Interviewer: The target is the small CPxCG-related zinc finger protein from Halobacteria: MSCPDCGGEEAVFSVPEPLEEYTPEAALTLALCSNCLRVRPSENPPTEGISGPLAGAIPDGEGGAAVVVLVSLLDSLALNRSAIVDCLEYAERKGVDVQLTLNRLQQEATDPHFDVARRQEQLDSFL

The starting minibinder is: NKYIIEIFGKIAEYLQKRKNSLLNEQEEIKEKTGKKSKKLEKKIKIYRKLGFFFLKIYLYLEKREKKLKN

Predicted starting complex, target first:
């Protein structure tokens, strides 16, 4: 519900089965903070529909959830290279533009804990 | 102006759709043969980079247009 680091409202996502191994503790659900963009395992049910926080940024469905998993991996791009590629390609196959989604997250997040634009360029150069 | 901004967005969207079609084809090849086609992988990377290039232009111009209106 509330982010333990900054108090921001969180959105909860179901992790697509193929991507479960890339989540912390192989979590089945993840919470994404709408203020700082931190991701953590969640016990709460997924936020339904587009009425929750970040509704304008993250597409519904497994493609959007794959971007959430990808965001959780950006803390260590070099260590998580293959996992990040897998999440990106999964989201792309579901029709989601990962770079556009990251840009929308940057626009809607209040105080991201990382430089989204810098990470987008690192992704582009590494892909 | 808005017309030019929309052109860049449409180009990025077209390149994204082409990339998605190739990604689906690559997945089918992997399921049938156990391997990804290297030729197709190169095409996917090209479309991804071009798509992001035009997307960046579109997003920059969209942001500048919003600033001018505010």

Designer: The structures and binding effects here, however plausible, are computed rather than measured.

Interviewer: Do R48K, K49W and F52S leave binding intact?

Designer: No, they severely impair predicted binding. In the starting binder, R48 forms a salt bridge with target E92, K49 hydrogen-bonds to the backbone of target D124, and F52 rests against target Q99 and D124. The variant has no reliable pose, and no single edit can be blamed. The start remains the template, the best design so far.

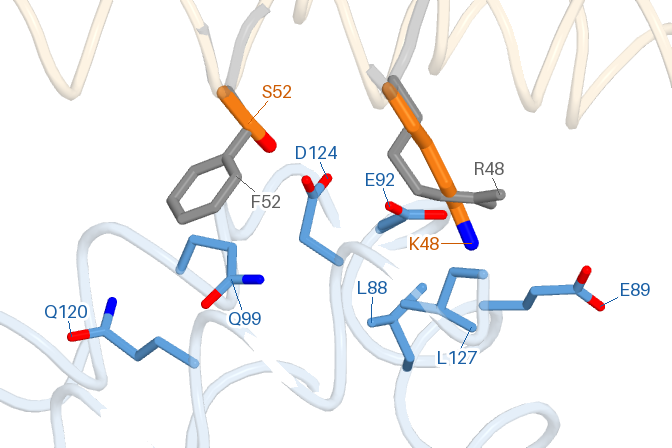
R48K and F52S on the template's pose near target E92, Q99 and D124, with old side chains gray, new ones orange and target residues blue. Here and below, any dashes link polar atoms that lie close in one sampled model; some don't hold up in repeat predictions, and the text doesn't count them.

Interviewer: Is the variant with Q16L and E62K going to bind worse?

Designer: Yes, far worse in the prediction, with no settled placement. Leucine cannot reproduce binder Q16's side-chain hydrogen bonding, and the template has Q16 bonded to the target's V96 backbone. Binder E62 has no steady contact, though reversing its charge may also matter.

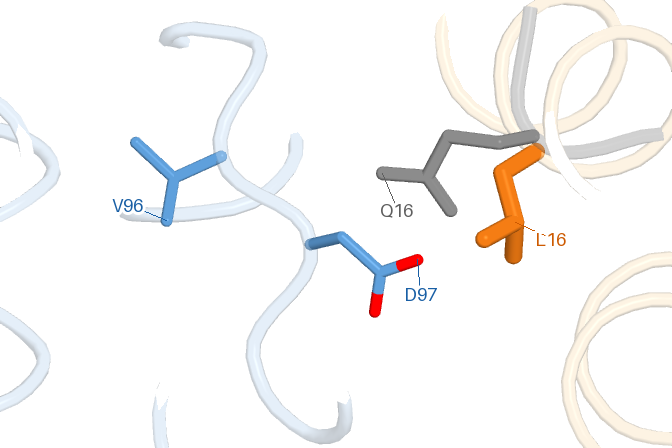
Q16L on the template's pose, beside target V96 and D97.

Interviewer: How does K49R with E62K fare against the template?

Designer: It is predicted to fare much worse, and its pose is uncertain. Arginine keeps binder K49's charge but might fit the target's D124 backbone differently. E62K appears again, so the cause is unresolved.

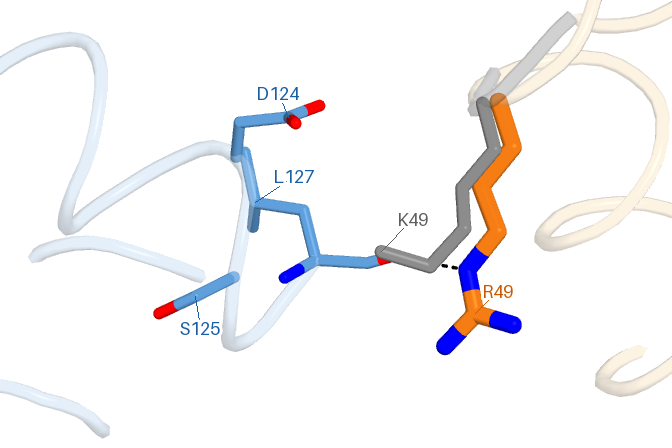
K49R near target D124, S125 and L127.

Interviewer: Describe how the variant with K49I and L59R binds.

Designer: Far more weakly, as modelled, with no dependable pose. Isoleucine has no side-chain donor for target D124, while arginine puts a long, charged group where binder L59 lies against target N103. Either could hurt.

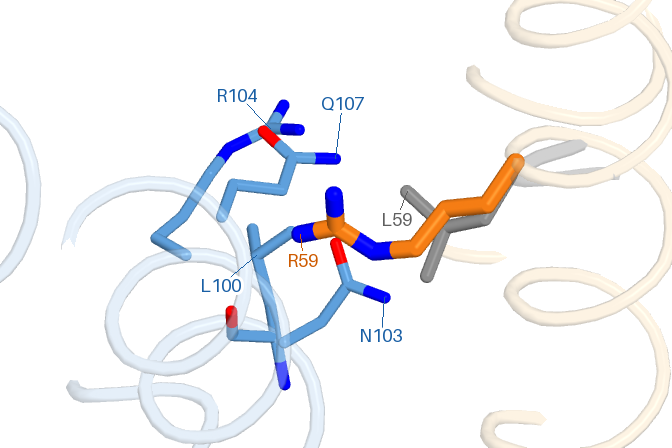
L59R on the template's pose, near target L100, N103 and R104.

Interviewer: Do Q16N and F52L reduce the binder's hold?

Designer: No, the predicted hold becomes much firmer, and this is the new template. Binder N16 still touches target D97 but gives up the V96 bond, and binder L52 keeps the packing against target Q99 and D124. The binder's first helix gains contacts, N20 with target E92 and N24 with target R93, while its second loses some, including K56's salt bridge to target E121. The smaller side chains may let the first helix sit closer, but neither earns the credit alone.

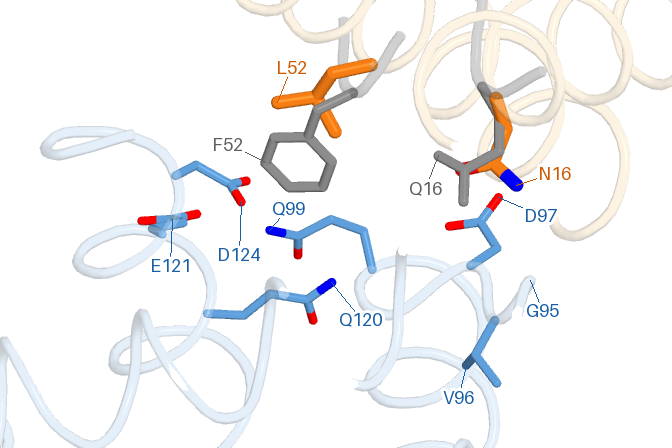
Q16N and F52L with target V96, D97, Q99 and D124.

Interviewer: Does N24Q leave binding intact?

Designer: No, computed binding falls sharply. Glutamine keeps the hydrogen bond to the target's R93 backbone but loses asparagine's packing against that residue. The amide is the same, so the extra methylene probably spoils a close fit.

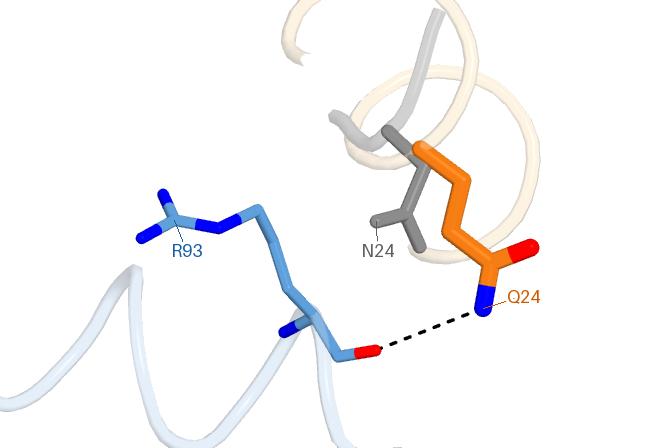
N24Q beside target R93.

Interviewer: Will the variant with L52Y, F54Y and L68A bind worse?

Designer: No, it is predicted to bind better and becomes the template. Binder Y52 retains the packing against target Q99 and D124 and adds a hydrogen bond to target E121, whose carboxylate suits a hydroxyl. Binder N16 and N20 gain bonds to the target backbone at G95 and R93, respectively, though some contacts go, including N24's packing. Positions 54 and 68 make no lasting contact before or after, so Y52 is the likeliest contributor, but it is not isolated.

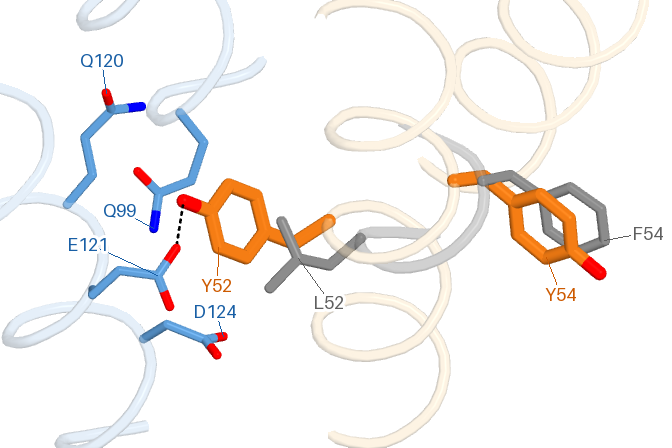
L52Y and F54Y with target Q99, E121 and D124.

Interviewer: How does the combination of N24F, K45L and Y52I fare?

Designer: Far worse by prediction, with no trustworthy pose. The new side chains cannot supply binder N24's hydrogen bond to target R93 or binder Y52's to target E121. Binder K45 only grazes target L127, so those polar losses seem the likelier cause.

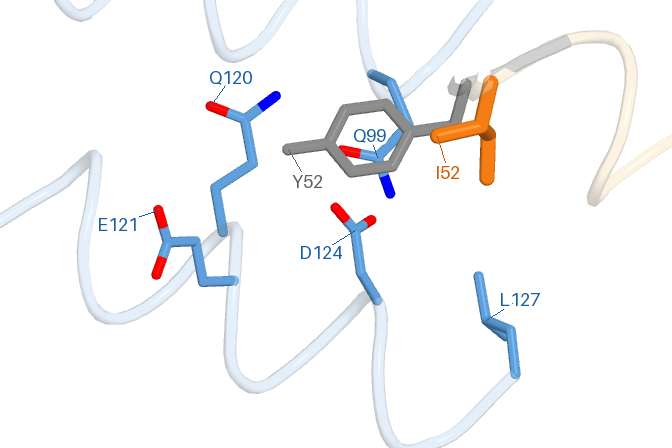
Y52I near target Q99, E121 and D124.

Interviewer: Describe binding with N20W and Y52R.

Designer: It is expected to be much weaker, and no clear placement emerges. Binder N20 bonds to the target backbone at E92 and R93, where tryptophan may be too bulky. Arginine at 52 could complement the nearby target acids, but it sacrifices tyrosine's ring.

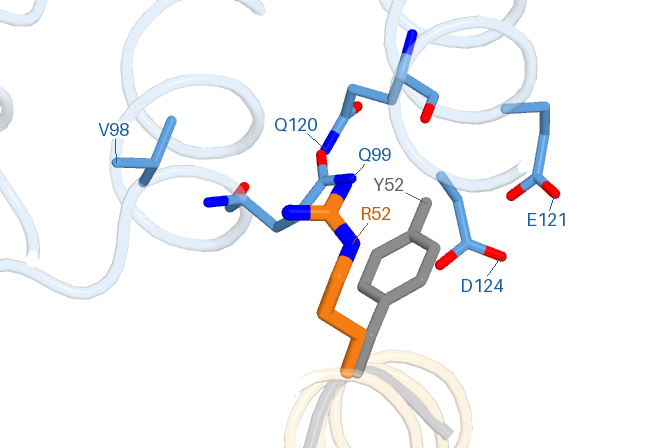
Y52R on the template's pose, near target Q99, E121 and D124.

Interviewer: Do K19R and L59H loosen the hold?

Designer: Yes, the modelled hold is greatly reduced. Binder K19 lies against target E92 in a salt bridge, and binder L59 meets target N103. Arginine keeps the charge with a broader tip, and histidine is more polar than leucine. Without a credible pose, neither can be singled out.

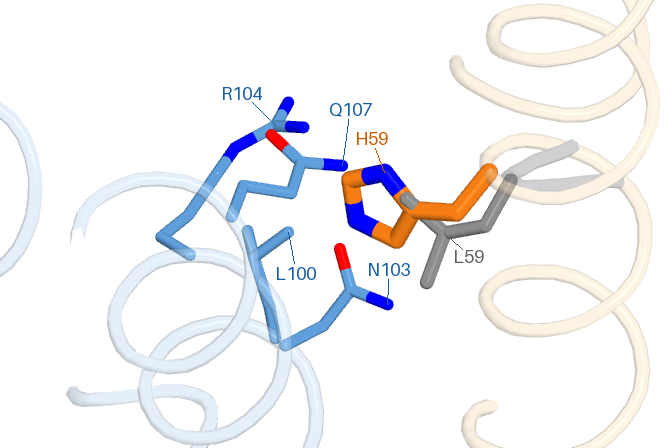
L59H on the template's pose, near target L100, N103 and R104.

Interviewer: Does K30E leave binding intact?

Designer: No, it badly impairs predicted binding, although neither residue at binder position 30 steadily touches the target. Binder R48 gains packing against target L88, but N16 and N20 lose their bonds to the target backbone. The charge reversal might disturb the first helix indirectly; direct contacts do not explain it.

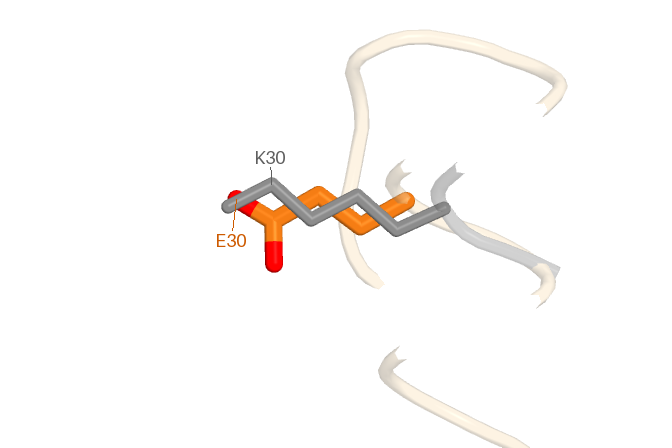
K30E, with no target residue close enough to draw.

Interviewer: Is the variant with N16Y, L59Q and E62K going to bind worse?

Designer: Yes, far worse as computed, and the pose shifts. Binder Y16 touches target D97 and L100 but lacks the G95 bond. Binder Q59 adds hydrogen bonds to target N103, Q106 and Q120, while K62 loses the salt bridge that E62 makes with target R104 in this template. Binder N20's backbone bonds also vanish. The new contacts apparently cannot compensate for unseating the first helix.

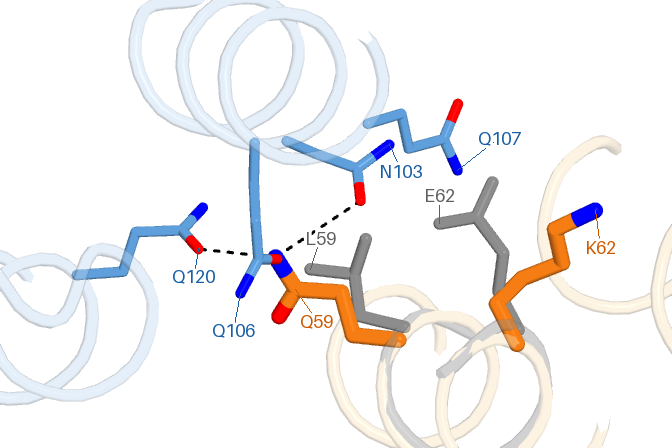
L59Q and E62K near target N103, Q106 and Q120, with the old binder laid onto the new pose.

Interviewer: How does Y52H with L55I fare?

Designer: Much worse, the prediction says. Binder H52 still touches target Q99 and now hydrogen-bonds to D124, but loses the D124 packing and the E121 bond. Binder I55 keeps target L100 and loses Q99. The salt bridges from binder K49 and K56 go too. A shorter ring and an earlier-branching side chain may cover this surface less well.

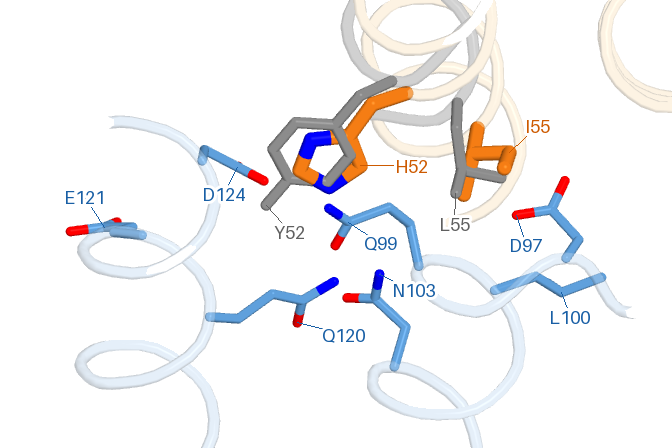
Y52H and L55I with target Q99, L100, E121 and D124.

Interviewer: Describe how the variant with N24R, E27L and Y52R binds.

Designer: Far more weakly than the template, by prediction, with its placement unresolved. Binder N24 and E27 both engage target R93. Removing the acid and adding a positive charge nearby plausibly turns attraction into repulsion, though losing Y52 may contribute.

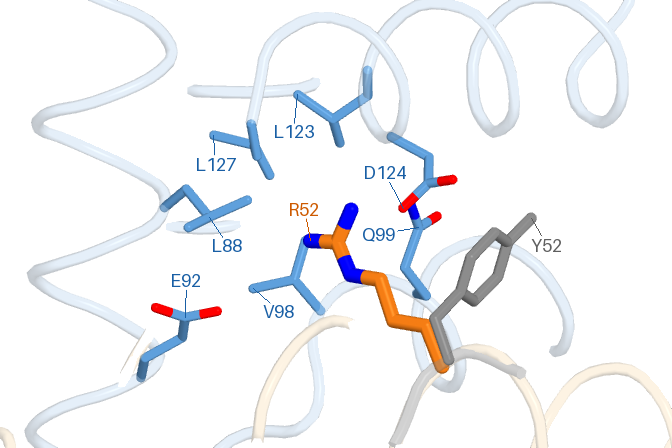
Y52R on the template's pose, near target E92, Q99 and D124.

Interviewer: Does N20S reduce the hold?

Designer: No, the computed hold becomes firmer, and S20 joins the template. Serine keeps the bonds to the target's E92 and R93 backbone while giving up the packing against G95. Binder L23 now reaches target E89, and binder N24 again nestles against target R93. A shorter donor probably lets the helix approach more closely.

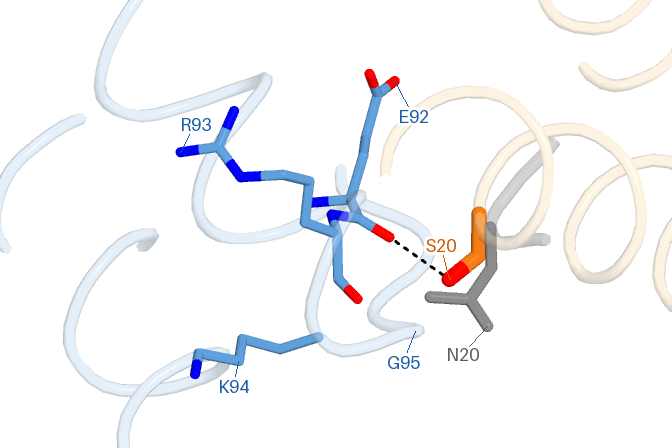
N20S beside target E92, R93, K94 and G95.

Interviewer: Do S20W and E27L leave binding intact?

Designer: No, predicted binding drops steeply, leaving no convincing pose. A large ring replaces the small serine next to the target backbone, and leucine cannot form binder E27's salt bridge with target R93. Both could be costly.

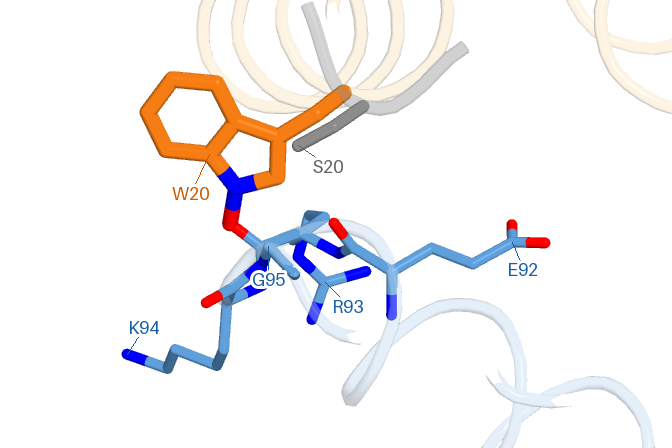
S20W near target E92, R93, K94 and G95.

Interviewer: Will S20W alone bind worse?

Designer: Yes, far worse as modelled, even with binder E27 present. Tryptophan keeps a bond to the target's R93 backbone and leans on K94 and G95, but loses the E92 bond. Binder N16 and N24 lose their backbone bonds, and L23 loses target E89. The ring seems to wedge its neighbours away.

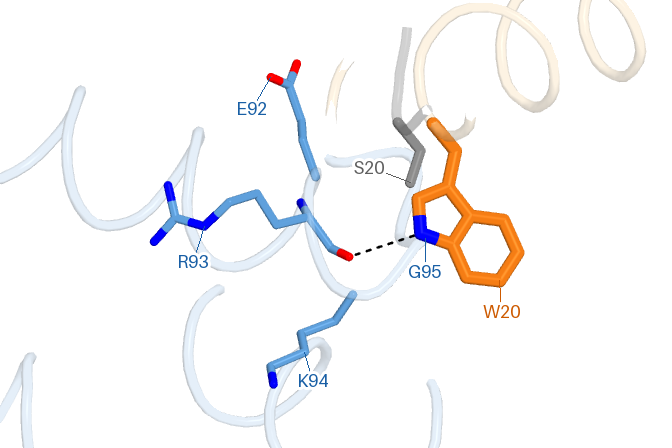
S20W with target E92, R93, K94 and G95.

Interviewer: Which design is best overall?

Designer: The one carrying Q16N, N20S, F52Y, F54Y and L68A, predicted to bind far better than the start, with a confidently modelled interface: NKYIIEIFGKIAEYLNKRKSSLLNEQEEIKEKTGKKSKKLEKKIKIYRKLGYFYLKIYLYLEKREKKAKN

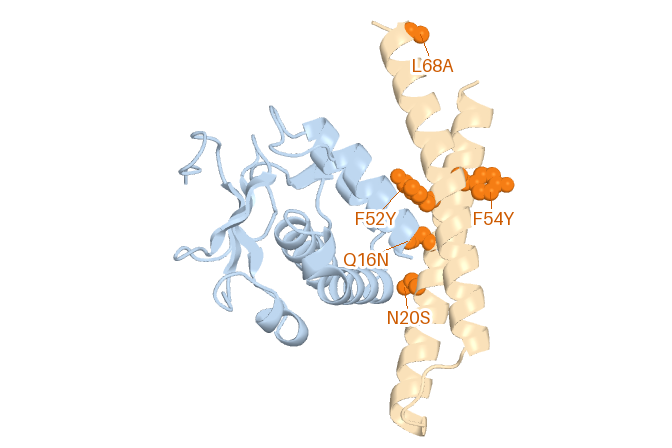
The final complex, target pale blue and binder pale orange, with side chains that differ from the start as orange spheres.

Interviewer: What does this target want from a binder?

Designer: On the binder's first helix, the predictions favor short polar side chains, N16, S20 and N24, that hydrogen-bond to the target backbone at E92, R93 and G95. On the second, they favor Y52, which combines packing against target Q99 and D124 with a bond to E121. Binder leucines 23, 55 and 59 supply further packing.

Complementary charges surround these, though none is tested alone: binder K19 and R48 meet target E92, E27 meets target R93, K36 target E89, K49 target D124, and K56 target E121.

The predictions disfavor tryptophan at 20, a longer amide at 24 and a charge reversal at 30. Variants that remove E27, replace L59, carry E62K, or put serine, isoleucine, histidine or arginine at 52 also fare poorly, but always alongside other edits, so those warnings are less certain.